# A nanobody against immunity protein 7 of *Oryzihumus leptocrescens*

The target is immunity protein 7 of a polymorphic toxin system in *Oryzihumus leptocrescens*, and the chain used here may be one domain of it. The site is a surface of β-strands and adjoining loops that mixes nonpolar and charged side chains.

Target sequence: MPAGGHPDPTAYRAVEGRLRAATDRGAVLDDPSDTELLGLLEDIDAGEGSCLIVERLDDRSGQTYVQVLRTEADPGWEVEHRAGSPERHFHTVVGDIESAHHLVAGWALDRPDWLGSVPWTRVEFNP

Starting nanobody (VHH), 112 residues: EVQLVESGGGLVQAGGSLRLSCVASGIILSGRPLAWYRQPPGNERDWVATIVGDRTKYADSVKGRFTVSRDNAKNTLYLQMNSLEPEDTATYYCWDIRGNIWGQGTLVTVSS

Here is the predicted structure of the unmutated complex.
């Protein structure tokens, strides 16, 4: 049984990640690089998609992912991440593609700065 | 087993309307990113619309004519198609993006 707490925040992945990136336009990338994630966001910014989802497949429950939605409203990028359960689901909005990419790539590549770089709002889900 | 089943297709005159349904079993659709695609005869599947949460996006060719909605109580995704044109003739599919699950499709034929 795993510990009931958050993983050590200073730990880095020592071995290949098990990530899957997908867009609503059918793009699918396994273990995407920083540059590949930017490319998917650039496609969305150019109108070749609306959303990007990146999921950690080693969480077989499907509850560990980041999601980006390009909106027409200001700012223009909604970013959400789920950290293992519906109760740990967080939302922010950012104004440019560089900020969206920082969050997605930081999450995906387990960088130290992404989580603290923006204010997150916990989202409640009611059935 | 997770399944998506489309229905509501048929033959309709140009200018007419149809509502397609996509009923899910084995998976809860609420909150999930979903899309509608269509495959015209002899062509590849084309993106029609996406819904994420309460946000919707549409292909330019269908904006103002098609509307996506979701009924969470019925676990169903809808596509309301108005002002149909012969160019809308296609097999229509719903798609669960995260699970990469496609329905079997429902045929829409728009006669001139």
């Amino acid at each position: 049984m795993p510990a009931g707490g958050h993983p050590d925040p200073t730990a880095y992945r020592a071995v290949e990640g098990r990530l899957r990136a997908a867009t609503d336009r059918g793009a699918v990338l396994d273990d995407p690089s920083d540059t590949e994630l930017l490319g998917l966001l650039e496609d969305i910014d150019a109108g070749e998609g609306s959303c990007l989802i990146v999921e950690r497949l080693d969480d077989r429950s499907g509850q560990t992912y980041v999601q980006v939605l390009r909106t027409e409203a200001d700012p223009g990028w909604e970013v959400e991440h789920r950290a293992g359960s519906p109760e740990r689901h967080f939302h922010t909005v950012v104004g440019d593609i560089e900020s969206a990419h920082h969050l997605v790539a930081g999450w995906a590549l387990d960088r130290p700065d992404w989580l603290g770089s923006v204010p997150w709002t916990r989202v409640e889900f009611n059935p | 087993e997770v399944q998506l089943v489309e229905s509501g297709g048929g033959l309709v005159q140009a200018g007419g309307s149809l509502r397609l349904s996509c009923v899910a079993s084995g998976i809860i659709l609420s909150g999930r990113p979903l899309a509608w695609y269509r495959q015209p005869p002899g062509n590849e599947r084309d993106w029609v619309a996406t819904i994420v949460g309460d946000r919707t996006k549409y292909a330019d060719s269908v904006k103002g004519r098609f509307t996506v909605s979701r009924d969470n109580a019925k676990n169903t995704l809808y596509l309301q198609m108005n002002s149909l044109e012969p160019e809308d003739t296609a097999t229509y599919y719903c798609w669960d993006i995260r699970g990469n699950i496609w329905g079997q499709g429902t045929l829409v034929t728009v006669s001139s």

Residues are numbered sequentially along each chain, without an antibody numbering scheme. The target's strands present Cys51, Ile53, Tyr65 and Leu69, along with Glu55, Glu78, Glu80 and Arg82, while its loops contribute Asp24, Arg25, Ser50 and Glu72.

All structures here are predictions, and every effect on binding is computed from them rather than measured. Each mutant carries one mutation in the nanobody and is compared with the template, the best design up to that point.

## CDR3 and the target's Asp24 loop

W95R replaces a CDR3 tryptophan that lies against target Asp24 and Gly26. The mutant underperforms the template in silico. Arg95 hydrogen-bonds to the backbone of target Thr23, and the nanobody's Tyr37 and Trp47 pick up contacts with target Asp24 and Gly49, respectively. These gains apparently do not make up for losing a broad aromatic face against the loop.

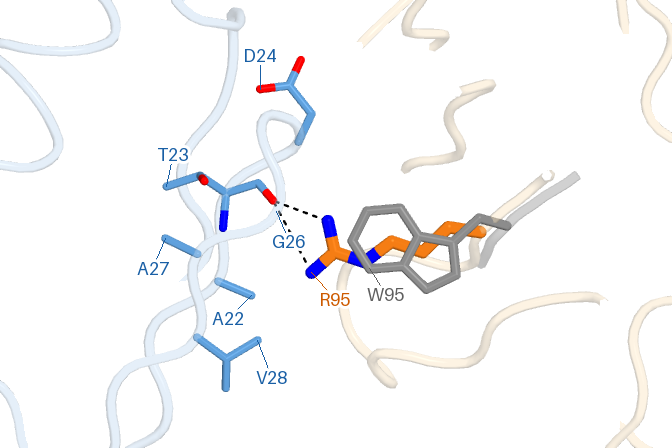
W95R near target Thr23, Asp24 and Gly26, with the old side chain in gray, the new one in orange and target residues in blue. Each close-up shows one of several predicted models, with close polar atoms joined by dashes; only those that persist from model to model count as bonds in the text.

N100Y alters a CDR3 asparagine that only grazes target Arg20. In silico, the mutant is about level with the template, which is kept. Tyr100 reaches target Val28, and the nanobody's Arg55 gains a salt bridge to target Glu80. The position seems too peripheral for the extra contact to matter.

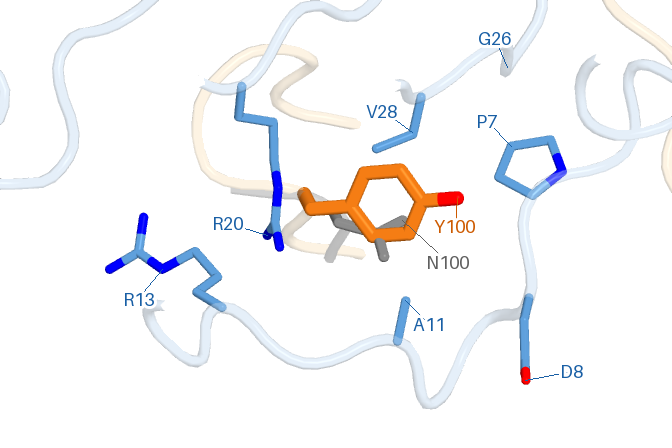
N100Y beside target Arg20, Gly26 and Val28.

In I97E, glutamate replaces a CDR3 isoleucine resting against target Asp24 and Ile53. This mutant underperforms by a wide margin in silico. No reliable binding arrangement emerges, so its contacts cannot be read. A carboxylate would probably be repelled by Asp24 and find nothing to replace its water shell beside Ile53.

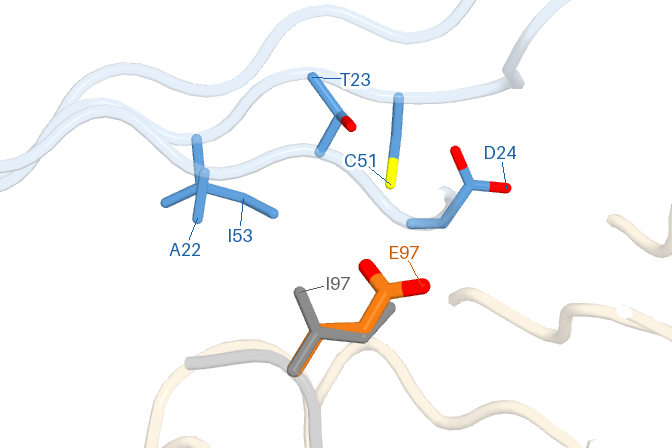
I97E placed in the template's pose, near target Asp24, Cys51 and Ile53.

## The strand surface and its borders

K57S shortens a CDR2 lysine that contacts target Ser50, hydrogen-bonds to the backbone of target Arg70 and forms a salt bridge with target Glu72. The mutant roughly matches the template in silico and is not adopted. Ser57 hydrogen-bonds to Ser50, while the nanobody's Asp60 now sits near the like charge of Glu72. The salt bridge appears dispensable, as ion pairs often are when water competes for both partners.

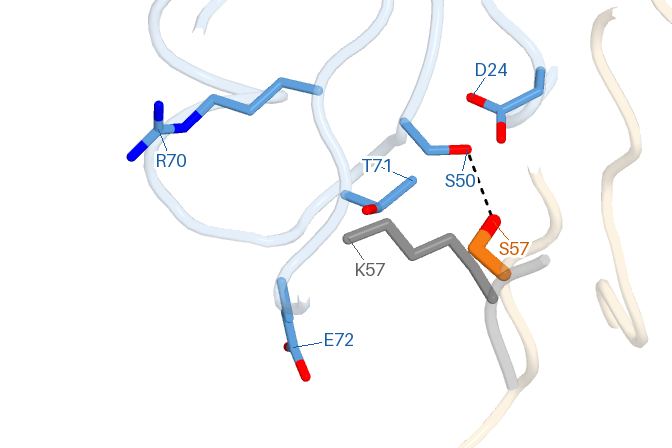
K57S with target Ser50, Arg70 and Glu72.

The CDR3 arginine changed in R98W lies along target Ile53 and Tyr65, pairs with target Glu55 and hydrogen-bonds to the backbone of target Gly62. The mutant underperforms severely in silico, and the complex cannot be modelled with confidence. Arginine combines a nonpolar stem with a charged, hydrogen-bonding tip, and tryptophan probably cannot fill both roles.

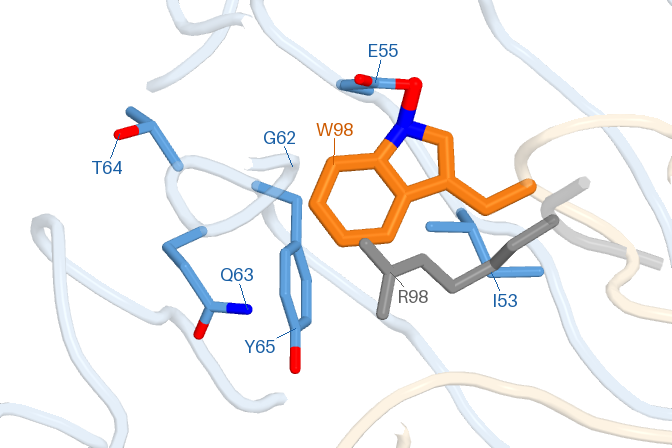
R98W among target Ile53, Glu55, Gly62 and Tyr65.

P33R exchanges a CDR1 proline that sits against target Ile53. The result is a mutant that greatly underperforms in silico, with no dependable placement on the target. A long, charged side chain is likely a poor fit for this nonpolar spot, and removing proline may also loosen CDR1.

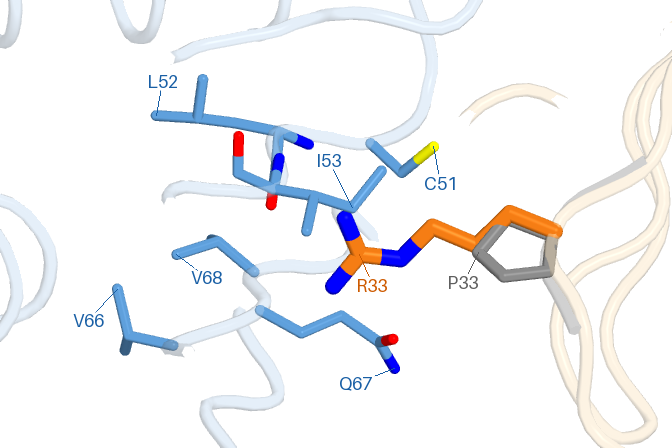
P33R placed in the template's pose, near target Cys51, Ile53 and Gln67.

## Around target Asp24 and Ile53

T50S removes a methyl group from a CDR2 threonine that both touches and hydrogen-bonds to target Asp24. In silico, the mutant underperforms heavily. Ser50 keeps both interactions, and the nanobody's Tyr37 even gains contact with target Arg25 and hydrogen bonds to the backbone of target Arg25 and Gly26. The contacts do not explain the loss, though threonine's methyl may fill space or hold the hydroxyl in position.

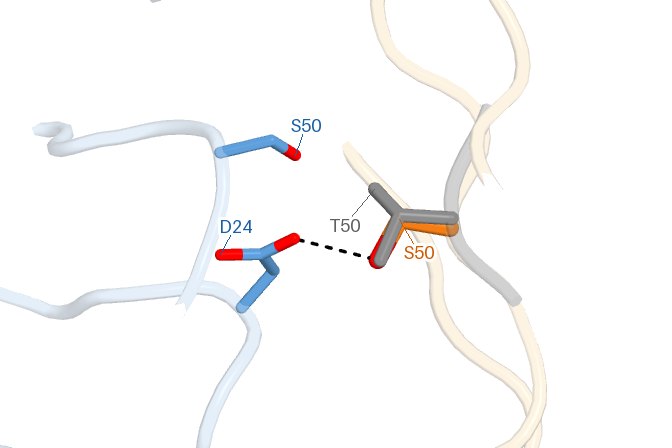
The nanobody's T50S mutation beside target Asp24 and Ser50.

I97M puts methionine in place of the isoleucine between target Asp24 and Ile53. The mutant underperforms in silico. Met97 touches target Thr23, Asp24 and Cys51 but leaves Ile53, while the nanobody's Tyr37 gains hydrogen bonds to the backbone of target Arg25 and Gly26. Nonpolar character alone seems insufficient, and the compact, branched shape of isoleucine probably fits better.

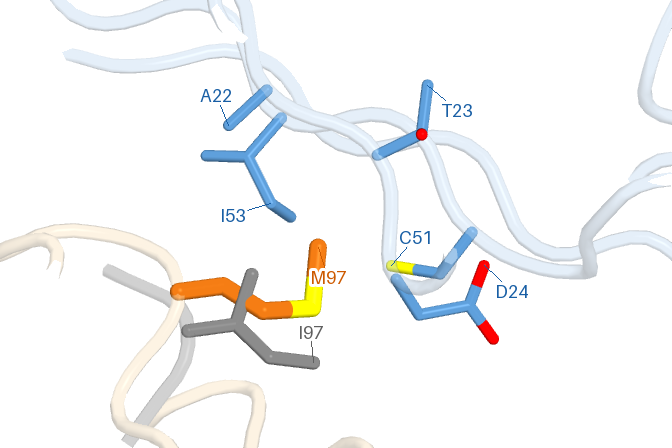
I97M with target Thr23, Asp24, Cys51 and Ile53.

With T50V, the threonine hydroxyl that bonds to target Asp24 becomes a methyl group. This mutant underperforms the template in silico. Val50 still touches Asp24 but cannot hydrogen-bond to it, and the nanobody's Trp47 supplies a bond instead. Read alongside the serine mutant, this suggests that both branches of threonine contribute, and that the methyl is the costlier one to lose.

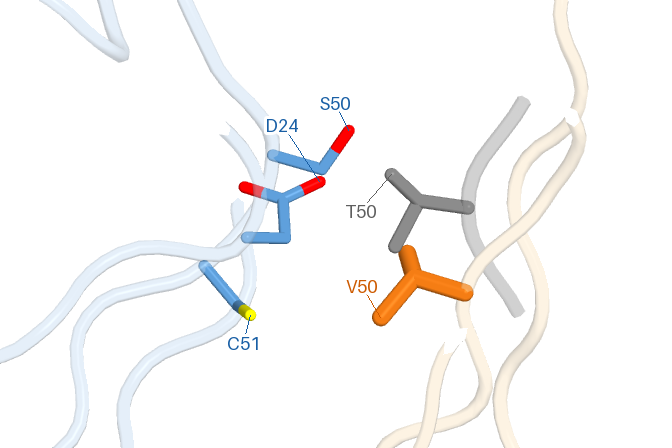
The nanobody's T50V mutation near target Asp24, Ser50 and Cys51.

P33Y introduces an aromatic ring where proline meets target Ile53. In silico it underperforms. Tyr33 retains Ile53 and extends to target Gln67, so lost contact is not the evident cause. The small size or backbone restraint of proline may be worth more than added surface.

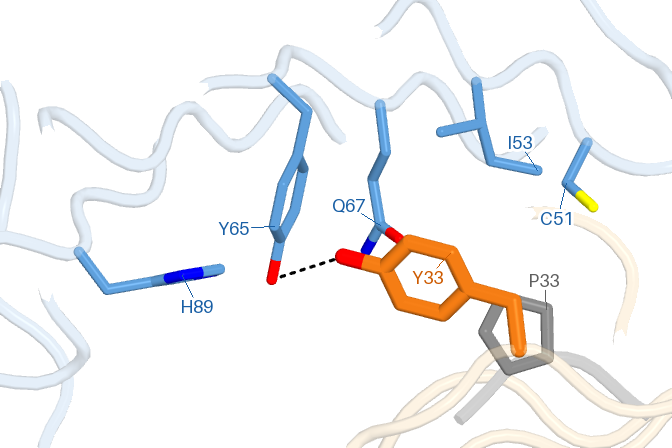
P33Y beside target Ile53, Tyr65 and Gln67.

I97K places a positive charge at the isoleucine that contacts target Asp24 and Ile53. The mutant underperforms sharply in silico and yields no trustworthy model of the complex. Although lysine could in principle pair with Asp24, both charges fare badly here. The likely problem is burying any charged group against the neighboring nonpolar surface.

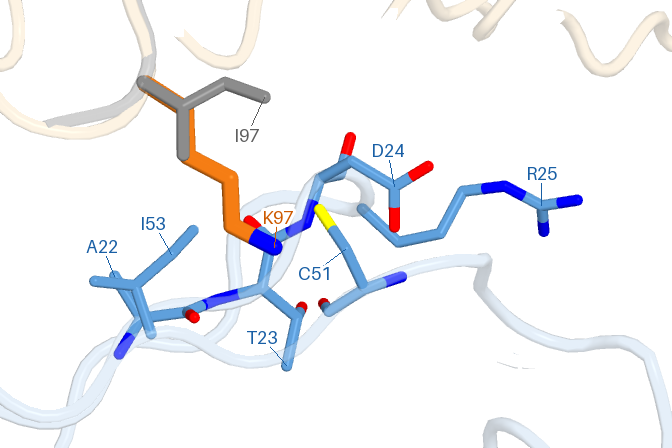
I97K placed in the template's pose, near target Asp24, Cys51 and Ile53.

## The flanks of the interface

K57R swaps one basic residue for another at the lysine that meets target Ser50, Glu72 and the backbone of Arg70. The mutant outperforms the template in silico and takes its place. Arg57 keeps the Ser50 contact and the backbone hydrogen bond, and it lies against target Leu69 and Glu72 without the former salt bridge. Since serine also gives up that bridge at no evident cost, the gain probably comes from arginine's broader packing.

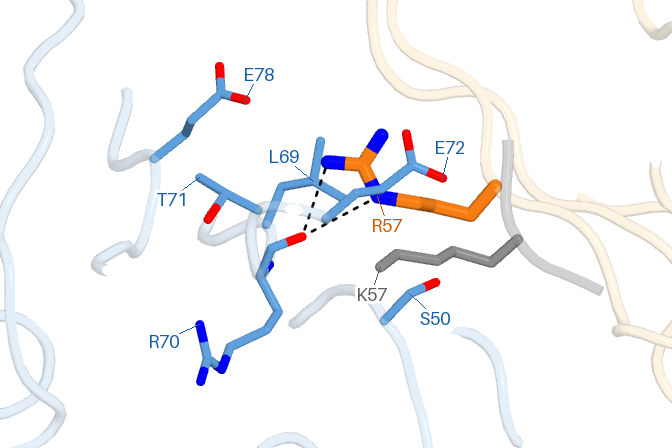
K57R with target Ser50, Leu69, Arg70 and Glu72.

G31L adds a side chain to a CDR1 glycine that has no consistent contact with the target. Against the new template, the mutant underperforms in silico. Leu31 merely brushes target Tyr65 and Arg82, while the nanobody's Arg55 settles against target Glu78. Leucine probably buries too little surface to be useful in this polar neighborhood.

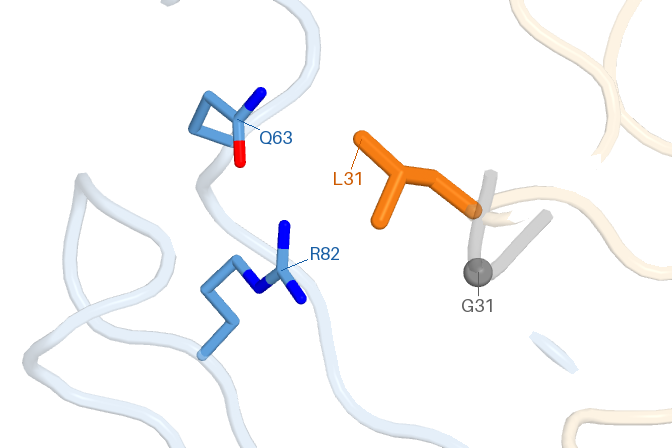
G31L near target Gln63 and Arg82.

G31D gives the same noncontacting glycine a carboxylate. This mutant outperforms in silico and becomes the template, now carrying K57R and G31D. Asp31 forms a salt bridge with target Arg82. The contrast with leucine suggests that the benefit comes from complementary charge rather than from simply having a side chain.

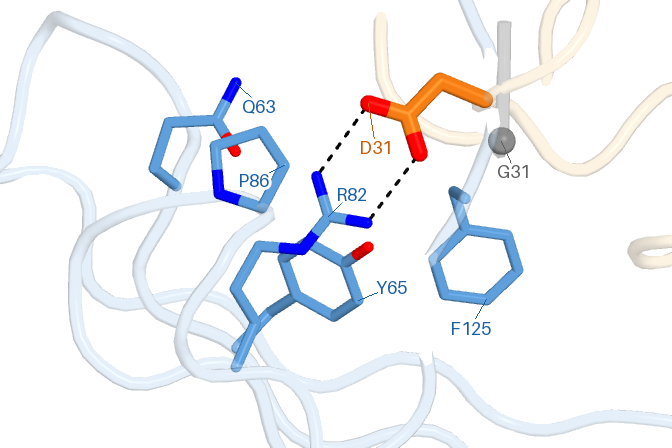
G31D near target Gln63, Tyr65 and Arg82.

R98Y substitutes tyrosine for the arginine that spans target Ile53, Tyr65, Glu55 and the Gly62 backbone. The mutant underperforms by a large margin in silico. Tyr98 preserves the contacts with Ile53 and Tyr65 and hydrogen-bonds to target Gln67, but the links to Glu55 and Gly62 disappear, as does a contact between the nanobody's Val52 and Gln67. Together with the tryptophan mutant, this points to arginine's charged tip as the part an aromatic ring cannot replace.

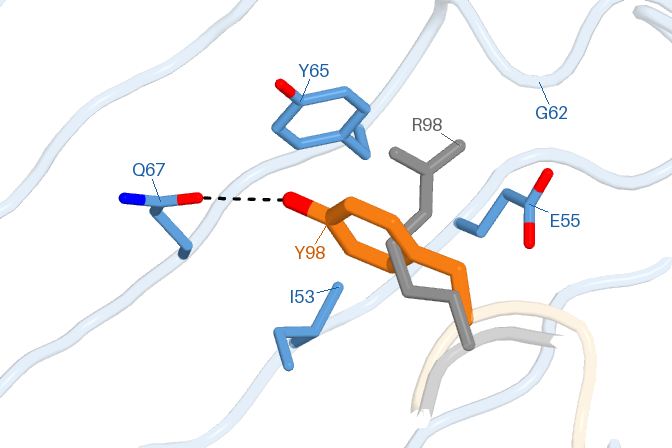
R98Y among target Ile53, Glu55, Gly62, Tyr65 and Gln67.

S30G strips the side chain from a CDR1 serine in glancing contact with target Asn126. In silico, the mutant outperforms the template, and the mutation is carried forward with K57R and G31D. Gly30 makes no persistent contact, so the interface offers no direct explanation. A more flexible backbone might help the adjacent Asp31 reach target Arg82.

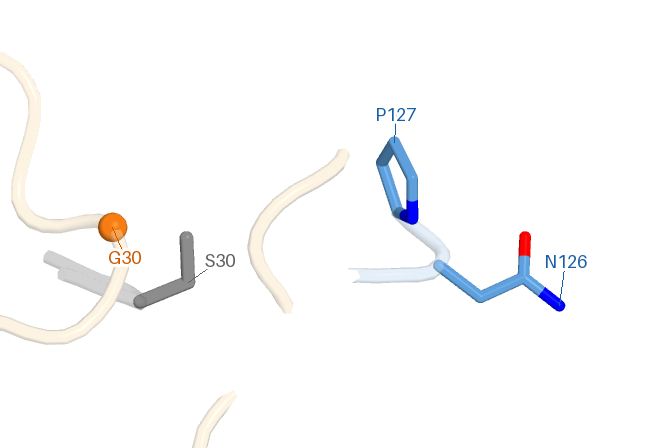
S30G near target Asn126 and Pro127.

## Where CDR3 and CDR1 meet the target

W95Y sets a smaller aromatic ring where tryptophan covers target Asp24 and Gly26. The mutant performs about as well as the template in silico, and tryptophan stays. Tyr95 keeps the Gly26 contact but not the one with Asp24, and the nanobody's Ile97 gains contact with target Thr23. Given the arginine result, what seems to count is a flat ring over Gly26, which has no side chain to obstruct it.

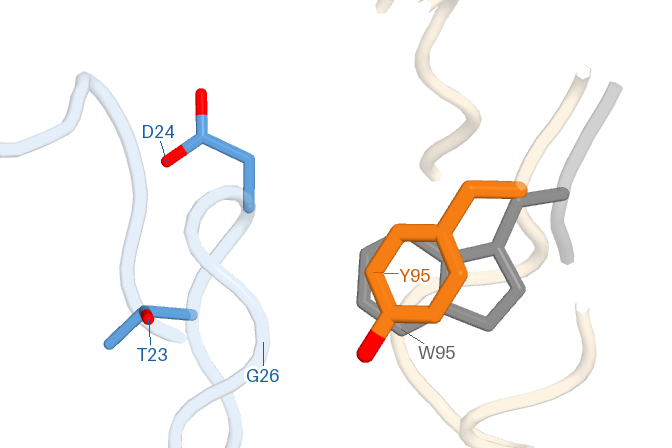
W95Y with target Thr23, Asp24 and Gly26.

N100R lengthens the asparagine that skims target Arg20 and makes it basic. In silico there is little to separate mutant from template, so the template stands. Arg100 contacts target Val28, just as tyrosine does. Similar results from such different side chains suggest a tolerant position.

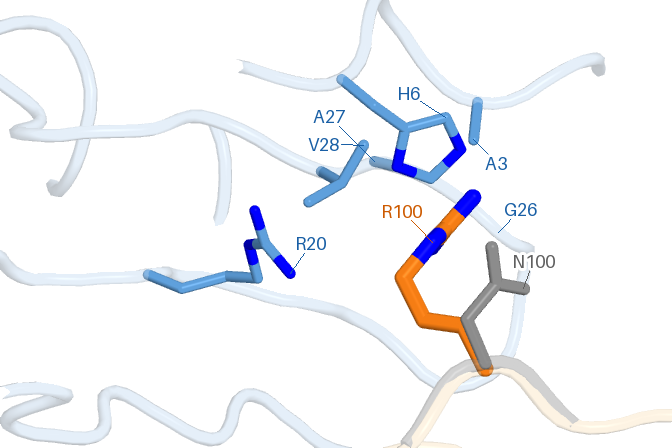
N100R beside target Arg20, Gly26 and Val28.

P33L offers an aliphatic replacement for the proline against target Ile53. The mutant underperforms in silico. Leu33 touches target Cys51 as well as Ile53, and the nanobody's Arg98 gains close contact with target Glu55, but its Val52 loses Cys51. Leucine may simply displace a neighbor, and the cost of each substitution at this position is consistent with a preference for a small, rigid residue.

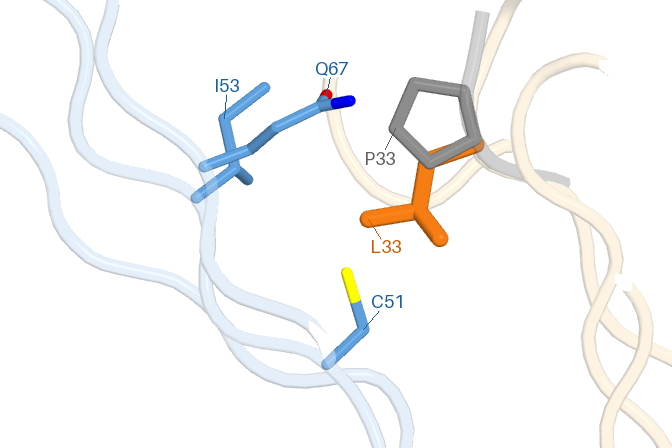
P33L with target Cys51, Ile53 and Gln67.

## The assembled interface

The best design carries S30G, G31D and K57R. It far outperforms the starting nanobody in silico, and its interface is predicted with confidence.

Final sequence: EVQLVESGGGLVQAGGSLRLSCVASGIILGDRPLAWYRQPPGNERDWVATIVGDRTRYADSVKGRFTVSRDNAKNTLYLQMNSLEPEDTATYYCWDIRGNIWGQGTLVTVSS

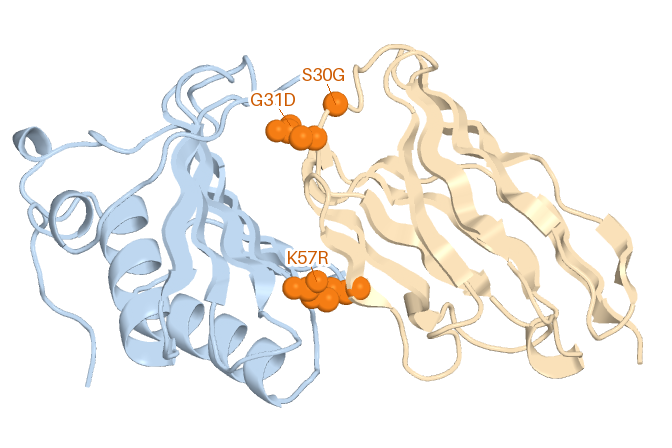
The final complex, with the target in pale blue, the nanobody in pale orange and side chains that differ from the start as orange spheres.

The predictions favor a closely fitted center around target Asp24 and Ile53. The nanobody needs compact Pro33 against Ile53, branched, nonpolar Ile97 beside Asp24, and Thr50 with both its hydroxyl and its methyl. Its Arg98 lies across target Ile53 and Tyr65 to reach Glu55 and the Gly62 backbone, and position 95 suits an aromatic ring, either tryptophan or tyrosine. The nanobody's Tyr37, Trp47 and Val52 contact target Asp24, Arg25 and Cys51, respectively, and its Arg55 pairs with target Glu78 and Glu80, although these four positions remain untested.

The predicted gains lie at the flanks, with Asp31 opposite target Arg82, glycine at position 30, and Arg57 spread across target Ser50, Leu69 and Glu72. Position 100 tolerates tyrosine or arginine without benefit. The models disfavor either charge or methionine at 97, aromatic rings at 98, larger residues at 33, serine or valine at 50, arginine at 95 and leucine at 31. Extra contacts alone are a poor guide to predicted binding on this surface, where the shape and chemistry of each side chain appear to matter more.